The target was a peptidase S24/S26A/S26B/S26C domain-containing protein from Desulfobacterales.

Target sequence: MKTIKNKTFPKAIIKIWQTIEKKVCLKIEGHSMRPYMQKGDRVELWITQTNAHQFKTGDIIAFLQDEMIIVHRFIKKKKVANKWKICQRGDHLRGFRWIDADQVIGIATAIHRSGKRIDLRLPNHILCNRFLGYLGWLWVFCLERFY

Starting binder: MSEVERLEERLKRLIRRVRVGSEEGIKEAKRLAARFYDAIEEANGGLGVFTAEQLQLFLEVVRKIEEAERILRERAAQ

A model of the two together, with the target as the first chain:
């Protein structure tokens, strides 16, 4: 699970961030997004009010769980009882989870590693993340069908 | 006058004049509020710690932006 350990964020602060569309940079402390994101990387997030239609398979999203910000890969979405649900997983994790779209607070735009900024909006990174997203999609499809 | 104080004054003036239903006015308010937030963090050694006065200003900004966005959505739906 890629969270910032021992740090929780008050809902009032998250609401301010989403409203003003603040860029936030968080240190990656876990291993769930290996090899694409490594422990010690800092992920640059665009915190905004989101909706399910914004996301494409492979995007790296930030969501709230237990007042912690988790950064995982978006796989797919579905509409259940007029509410959007988001399927997401960490690249290194064997499983996946469905979350409410309302839990999503933003999207990753860059990674800072070894003093260098890796811009995720550049074409090669877009293609790489799309590919990793489709691999994750296939993995989830297999899990849903056979487990 | 510090950068924080300058941005605070400018933001207070801007939110009194946020145009109802104007996408550009909303974007300008968001951008200025984000700059204000960043300036506070810089002044506090990277920490997002606010005085009560600063927090109240952010909450007012949130209310104003949400109202403006609501009005824009209602007009777009007509």

Nothing was measured at the bench: the structures and all effects on binding are a model's predictions.

The first design, V62H+E66Q, altered the binder's third helix, where Val62 lay against the target's Lys15, Ile16 and Thr19, and Glu66 formed a salt bridge with that same lysine. Predicted binding was weaker, so the starting binder remained the running best. His62 hydrogen-bonded to target Thr19 but left Ile16, Gln66 lost the salt bridge, and several contacts from the binder's second helix lapsed. One new hydrogen bond probably could not repay the lost packing and charge pairing.

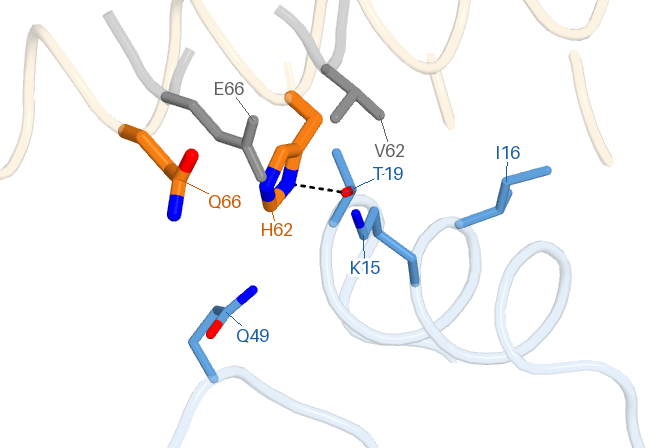
V62H+E66Q beside target Lys15, Ile16 and Thr19, with old side chains in gray, new ones in orange and target residues in blue. Dashes in these pictures mark polar contacts in a single prediction; the discussion ignores those that don't recur across predictions.

A34N replaced a second-helix alanine that only grazed the target's Ile20. This was predicted to strengthen binding greatly, and it became the running best. Asn34 rested against Ile20 and hydrogen-bonded to its backbone, although the binder's Tyr37 drew away from target Ile16 and Ile20. The amide seemed to supply both the reach and the polar group that a methyl lacked.

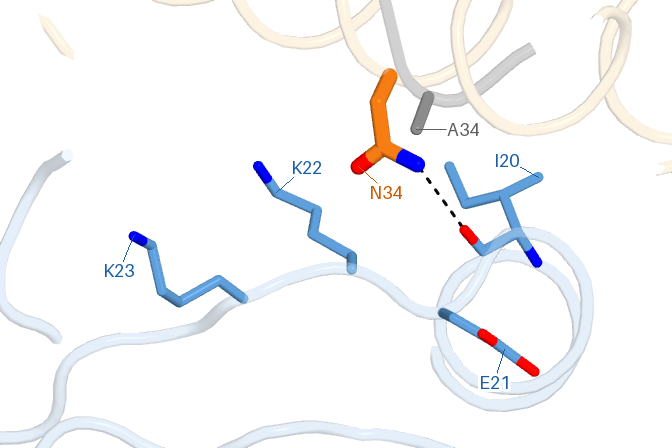
A34N with target Ile20, Glu21, Lys22 and Lys23.

N34A+E41M exchanged that asparagine, bonded to target Ile20, along with the binder's Glu41, which paired with target Lys22 from farther along the second helix. The combination was predicted to be severely damaging. Ala34 hardly reached Ile20, Met41 only brushed target Lys2, and the binder's Leu59 came off target Ile16. Given the previous design, losing the asparagine could have been explanation enough.

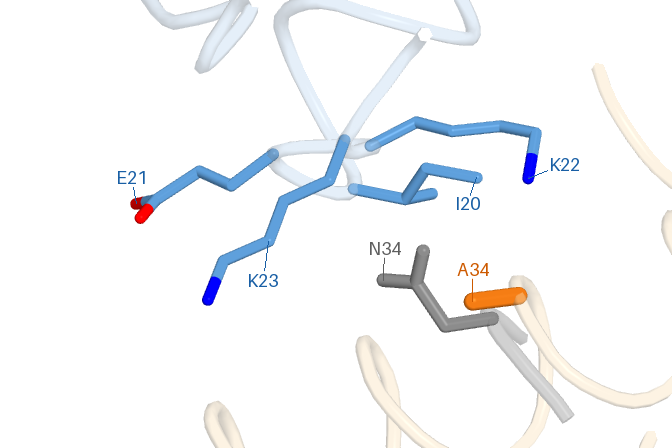
N34A alongside the target segment from Ile20 to Lys23.

In L55M+E66R, both on the third helix, the outgoing Leu55 had lightly touched target Ile13 and Ile16, and Glu66 had paired with target Lys15. Predicted binding was essentially unchanged, and the pair was not kept. Met55 settled on Ile16 as the binder's Leu59 left it, while Arg66 lay along Lys15 and hydrogen-bonded to target Thr19. These new contacts may have offset the cost of bringing two positive charges together.

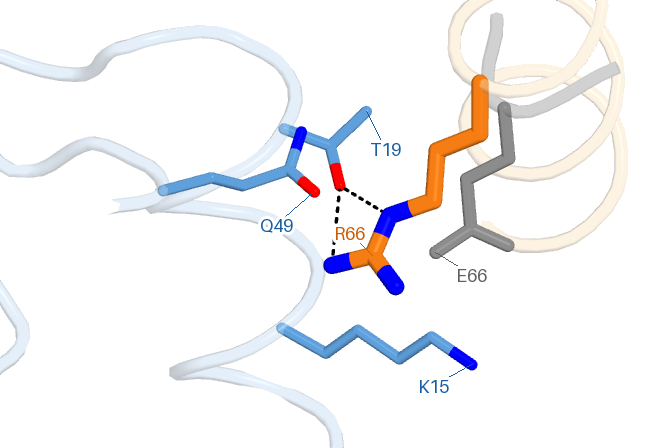
E66R with target Lys15, Thr19 and Gln49.

Next came E41M+V62P, replacing the binder's salt-bridge partner for target Lys22 and the valine seated on target Lys15, Ile16 and Thr19. Predicted binding was much weaker. Met41 found target Ile4 and Pro62 still met Ile16 and Thr19, but the binder's Asn34, Phe50 and Leu59 lost their packing against target Ile20, Ile13 and Ile16, respectively. Proline cannot donate a helical hydrogen bond, so it may have disturbed the third helix, though its effect was not isolated.

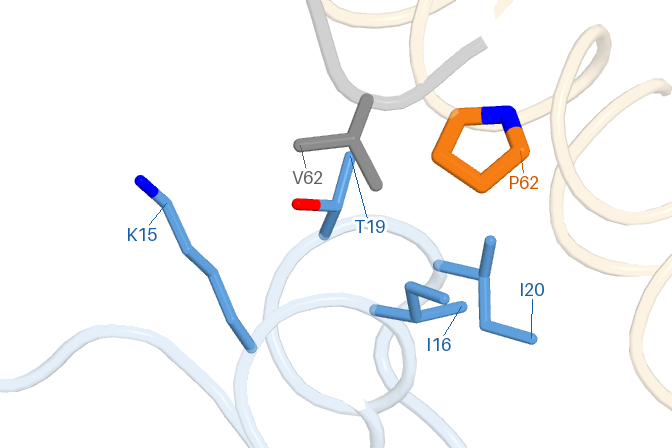
V62P facing target Lys15, Ile16, Thr19 and Ile20.

N34A+E41M+L47G changed the residues that held target Ile20 and Lys22, plus Leu47, which sat in the binder's loop between the second and third helices without a lasting partner. Together they were predicted to weaken binding sharply. Ala34 again only skimmed Ile20, and neither Met41 nor Gly47 engaged the target consistently. The result resembled N34A+E41M, so there was no need to blame the glycine.

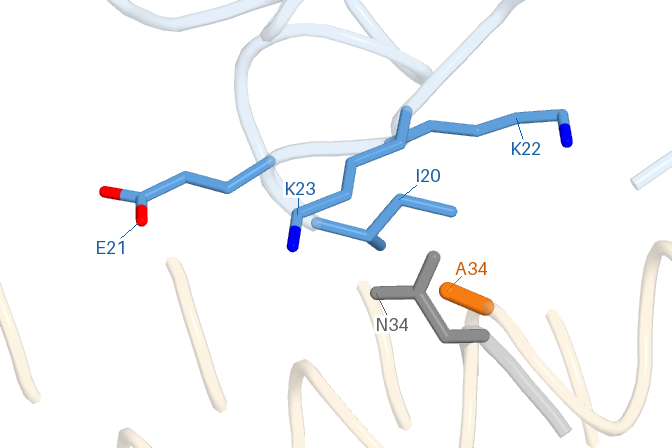
N34A in the triple substitution, with target Ile20 through Lys23.

E41Q+G46Q+I65Y involved three parts of the binder: Glu41, paired with target Lys22; the loop's Gly46, just within reach of target Lys2; and the third helix's Ile65, resting on target Thr19. Predicted binding was far weaker. The binder could not be placed reliably, so no contacts were available to explain why. Crowding by the larger tyrosine and lost flexibility at the glycine were both possibilities.

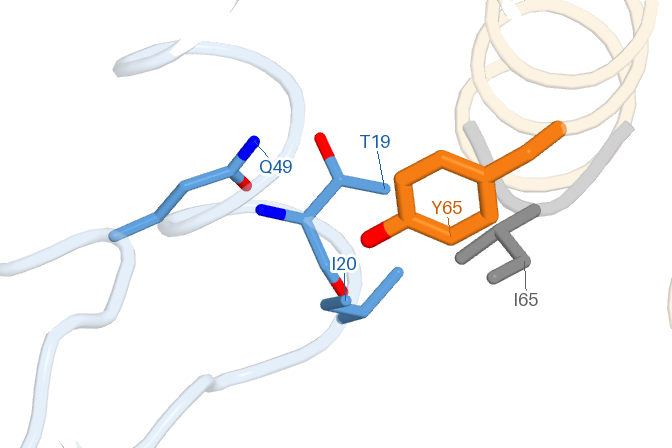
I65Y, overlaid on the earlier design's pose, with target Thr19, Ile20 and Gln49.

E9A+R17E fell on the binder's first helix, where neither Glu9 nor Arg17 made a persistent contact with the target. The substitutions were predicted to be tolerated, without a gain, and the running best stood. The new residues were equally uninvolved, which suggested that charge at these sites mattered little to the interface.

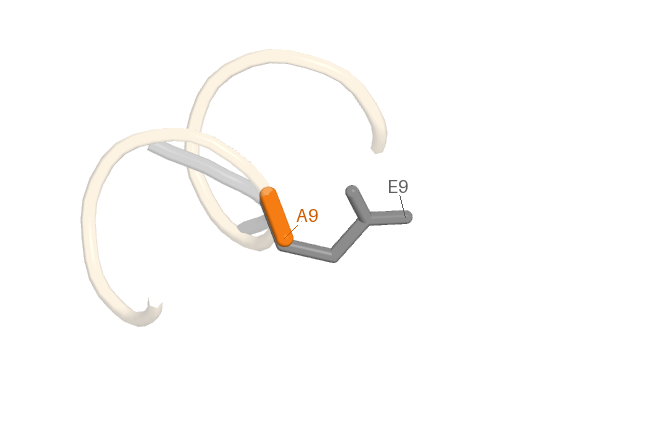
E9A, with no target residue near enough to be drawn.

A33R+D38G+L59I replaced the binder's Ala33, tucked against target Ile20, its Asp38, salt-bridged to target Lys22, and its Leu59, which leaned on target Ile16. This set was predicted to be highly damaging, and it yielded no trustworthy arrangement of the complex. On chemical grounds alone, arginine might not have fitted the alanine's space, and glycine would have removed a charge while loosening the helix. No single substitution could be held responsible.

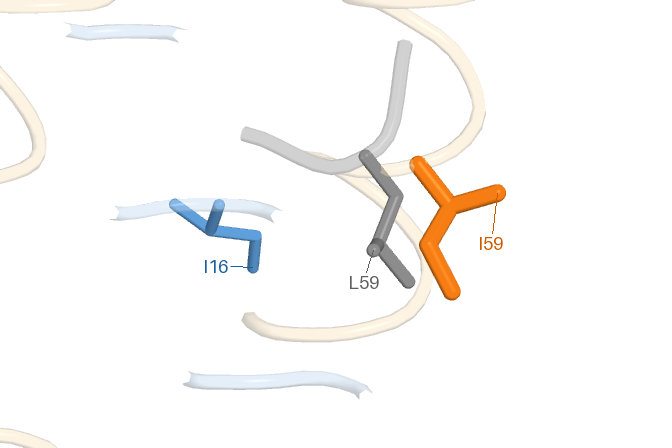
L59I with target Ile16.

With N34A+V62M, the changes were to the asparagine bonded to target Ile20 and the valine lying across target Lys15, Ile16 and Thr19. Binding was predicted to weaken greatly, and the binder's position on the target became uncertain. Since every return to Ala34 had fared badly, this said little about methionine itself.

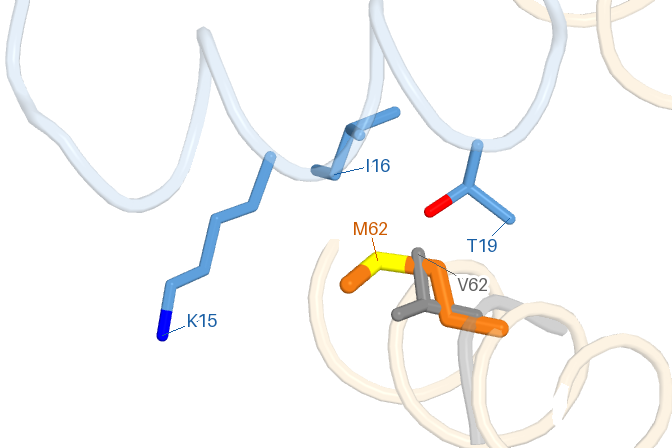
V62M with target Lys15, Ile16 and Thr19.

E41Y+V62T kept Asn34 while exchanging the same valine and the glutamate paired with target Lys22. Predicted binding was weaker than for the running best. Tyr41 reached target Ile4, and the backbones of the binder's Gly45 and Gly46 hydrogen-bonded to target Lys5, but Thr62 held only Thr19. Threonine is shaped like valine but more polar, so lost hydrophobic contact with target Ile16 may have outweighed the gains.

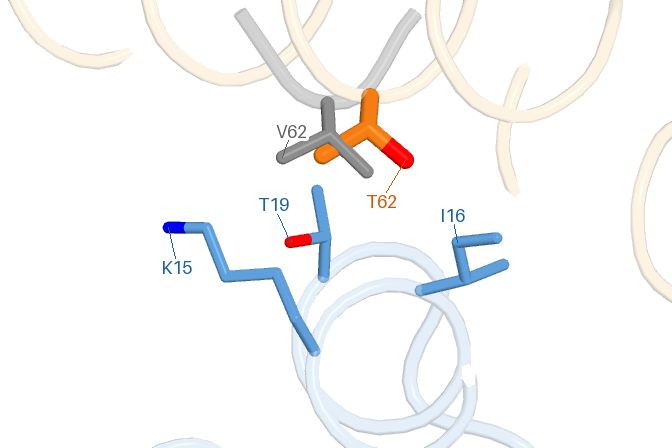
V62T next to target Lys15, Ile16 and Thr19.

N34V changed only the binder residue that touched target Ile20 and bonded to its backbone. It was predicted to weaken binding, and Asn34 stayed. Val34 preserved the packing, and the binder's Tyr37 regained target Ile16 and Ile20, but the hydrogen bond was gone and the binder's Glu69 approached the like-charged target Glu21. The likeliest reading was that asparagine's value lay in its amide as well as its size.

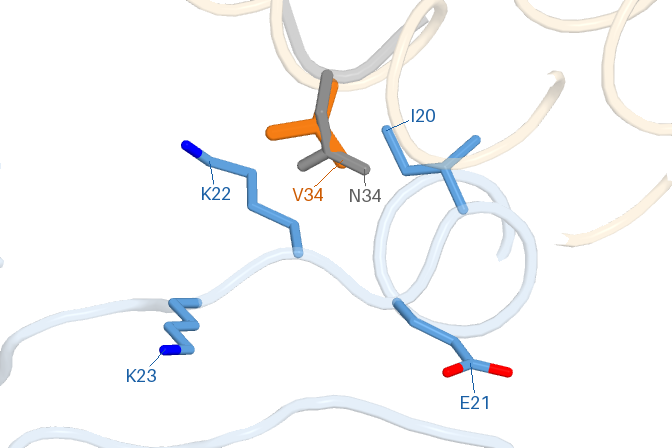
N34V with target Ile20, Glu21, Lys22 and Lys23.

E8A removed a first-helix glutamate that had no regular partner on the target. Predicted binding stayed about level, and the substitution was not carried forward. Ala8 likewise had no lasting contact. The binder's Leu47 came to rest on target Phe9 and Trp17, a shift with no evident link to the substitution and no clear benefit.

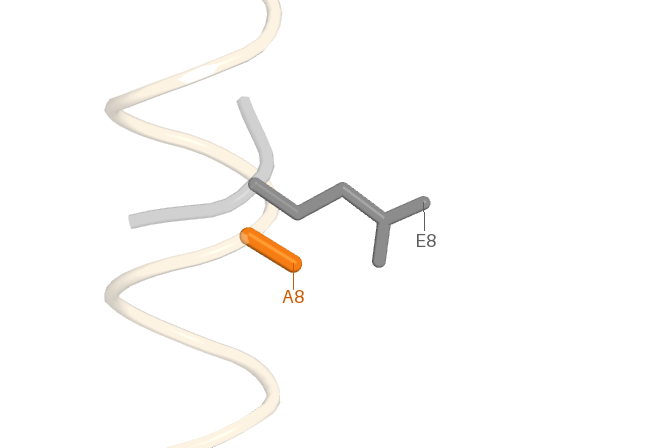
E8A, too far from the target for any of its residues to appear.

Y37M+F50L+L59Q spanned the binder's second helix, loop and third helix. Tyr37 had hydrogen-bonded to target Trp17 and lain against it and Lys22, while Phe50 had touched target Ile13 and Leu59 target Ile16. The trio was predicted to be advantageous and joined Asn34 in the running best. Met37 retained Lys22, Leu50 retained Ile13, and Gln59 retained Ile16. Elsewhere in the binder, Leu47 now nestled against target Phe9 and Trp17, and Asn34 against Lys22, although Val62 left target Lys15. Replacing two rigid rings may have eased the fit, but the credit could not be divided, and the same Leu47 contacts had brought no gain with E8A.

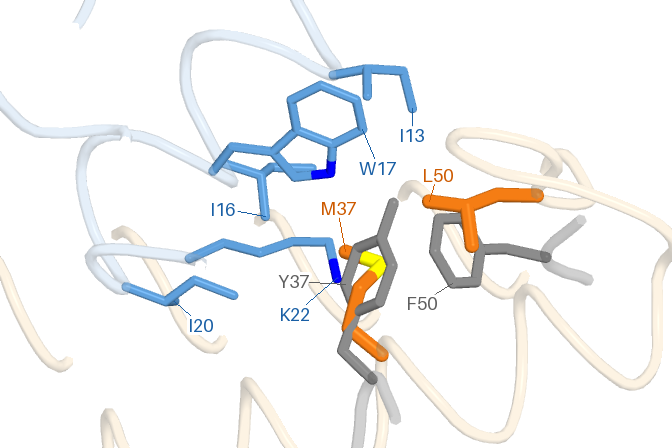
Y37M+F50L with target Ile13, Ile16, Trp17, Ile20 and Lys22.

E41I+G48L replaced the binder's Glu41, by now hydrogen-bonded to target Trp17 as well as paired with Lys22, and a loop glycine that scarcely met target Ile13 and Trp17. Predicted binding was stronger, and both substitutions entered the running best. The binder shifted on the target, with Ile41 against target Ile4 and Leu48 covering Ile13 and Trp17 while its backbone bonded to target Asn6. The backbones of binder Gly45 and Gly46 bonded to target Lys5, and Asn34 to the backbone of target Lys23, though Leu47 gave up target Phe9, Trp17 and Val24. The added nonpolar packing and hydrogen bonds probably outweighed the lost salt bridge, but neither substitution was tested alone.

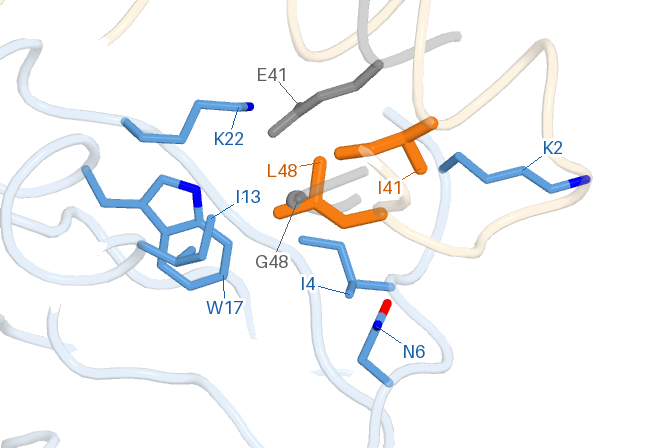
E41I+G48L with target Ile4, Asn6, Ile13, Trp17 and Lys22.

L47E put a charge in place of the loop leucine, which now lay along target Lys5 and Asn6. It was predicted to be tolerated, with no real change, and was not kept. Glu47 only brushed those two residues and formed no salt bridge with the lysine, suggesting that this side chain contributed little.

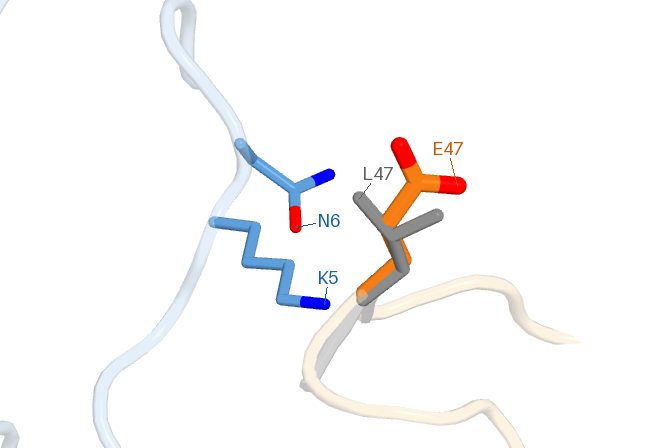
L47E with target Lys5 and Asn6.

The best design overall carried A34N+Y37M+E41I+G48L+F50L+L59Q. Its predicted binding was far stronger than the starting binder's, and its interface was modelled with confidence.

Final binder: MSEVERLEERLKRLIRRVRVGSEEGIKEAKRLANRFMDAIIEANGGLLVLTAEQLQLFQEVVRKIEEAERILRERAAQ

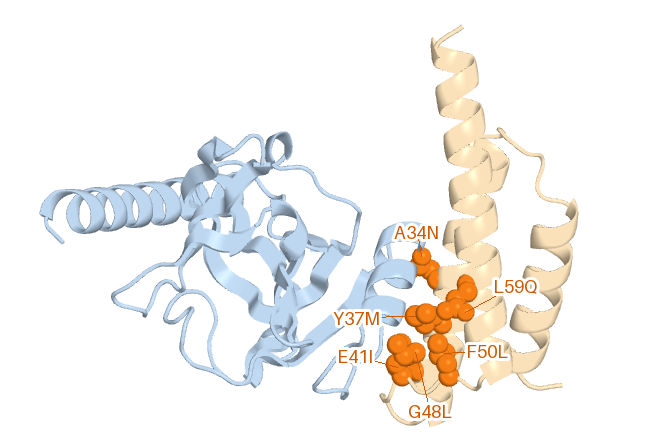
The whole final complex, with the target in pale blue, the binder in pale orange and the side chains that differ from the start as orange spheres.

Taken together, the predictions favored a binder that covered the target's helical face at Ile13, Ile16, Trp17, Thr19 and Ile20 with nonpolar side chains and hydrogen-bonded to the segments on either side. The clearest preference was for asparagine at binder position 34, whose amide reached the backbone of target Ile20 and Lys23. The binder's Ala33, Met37, Leu48, Phe58, Val62 and Ile65 supplied the packing, Ile41 met target Ile4, and the loop backbone at Gly45, Gly46 and Leu48 held target Lys5 and Asn6. Around this core, binder Lys30, Asp38 and Glu66 paired with target Glu21, Lys22 and Lys15, respectively, although the last pairing appeared replaceable. Binder positions 8, 9, 17 and 47 accepted changes in charge. The predictions argued against alanine or valine at 34 and, less certainly because the substitutions came in groups, against polar residues or proline at 62, bulky residues at 33 or 65, and the loss of Asp38 or Gly46.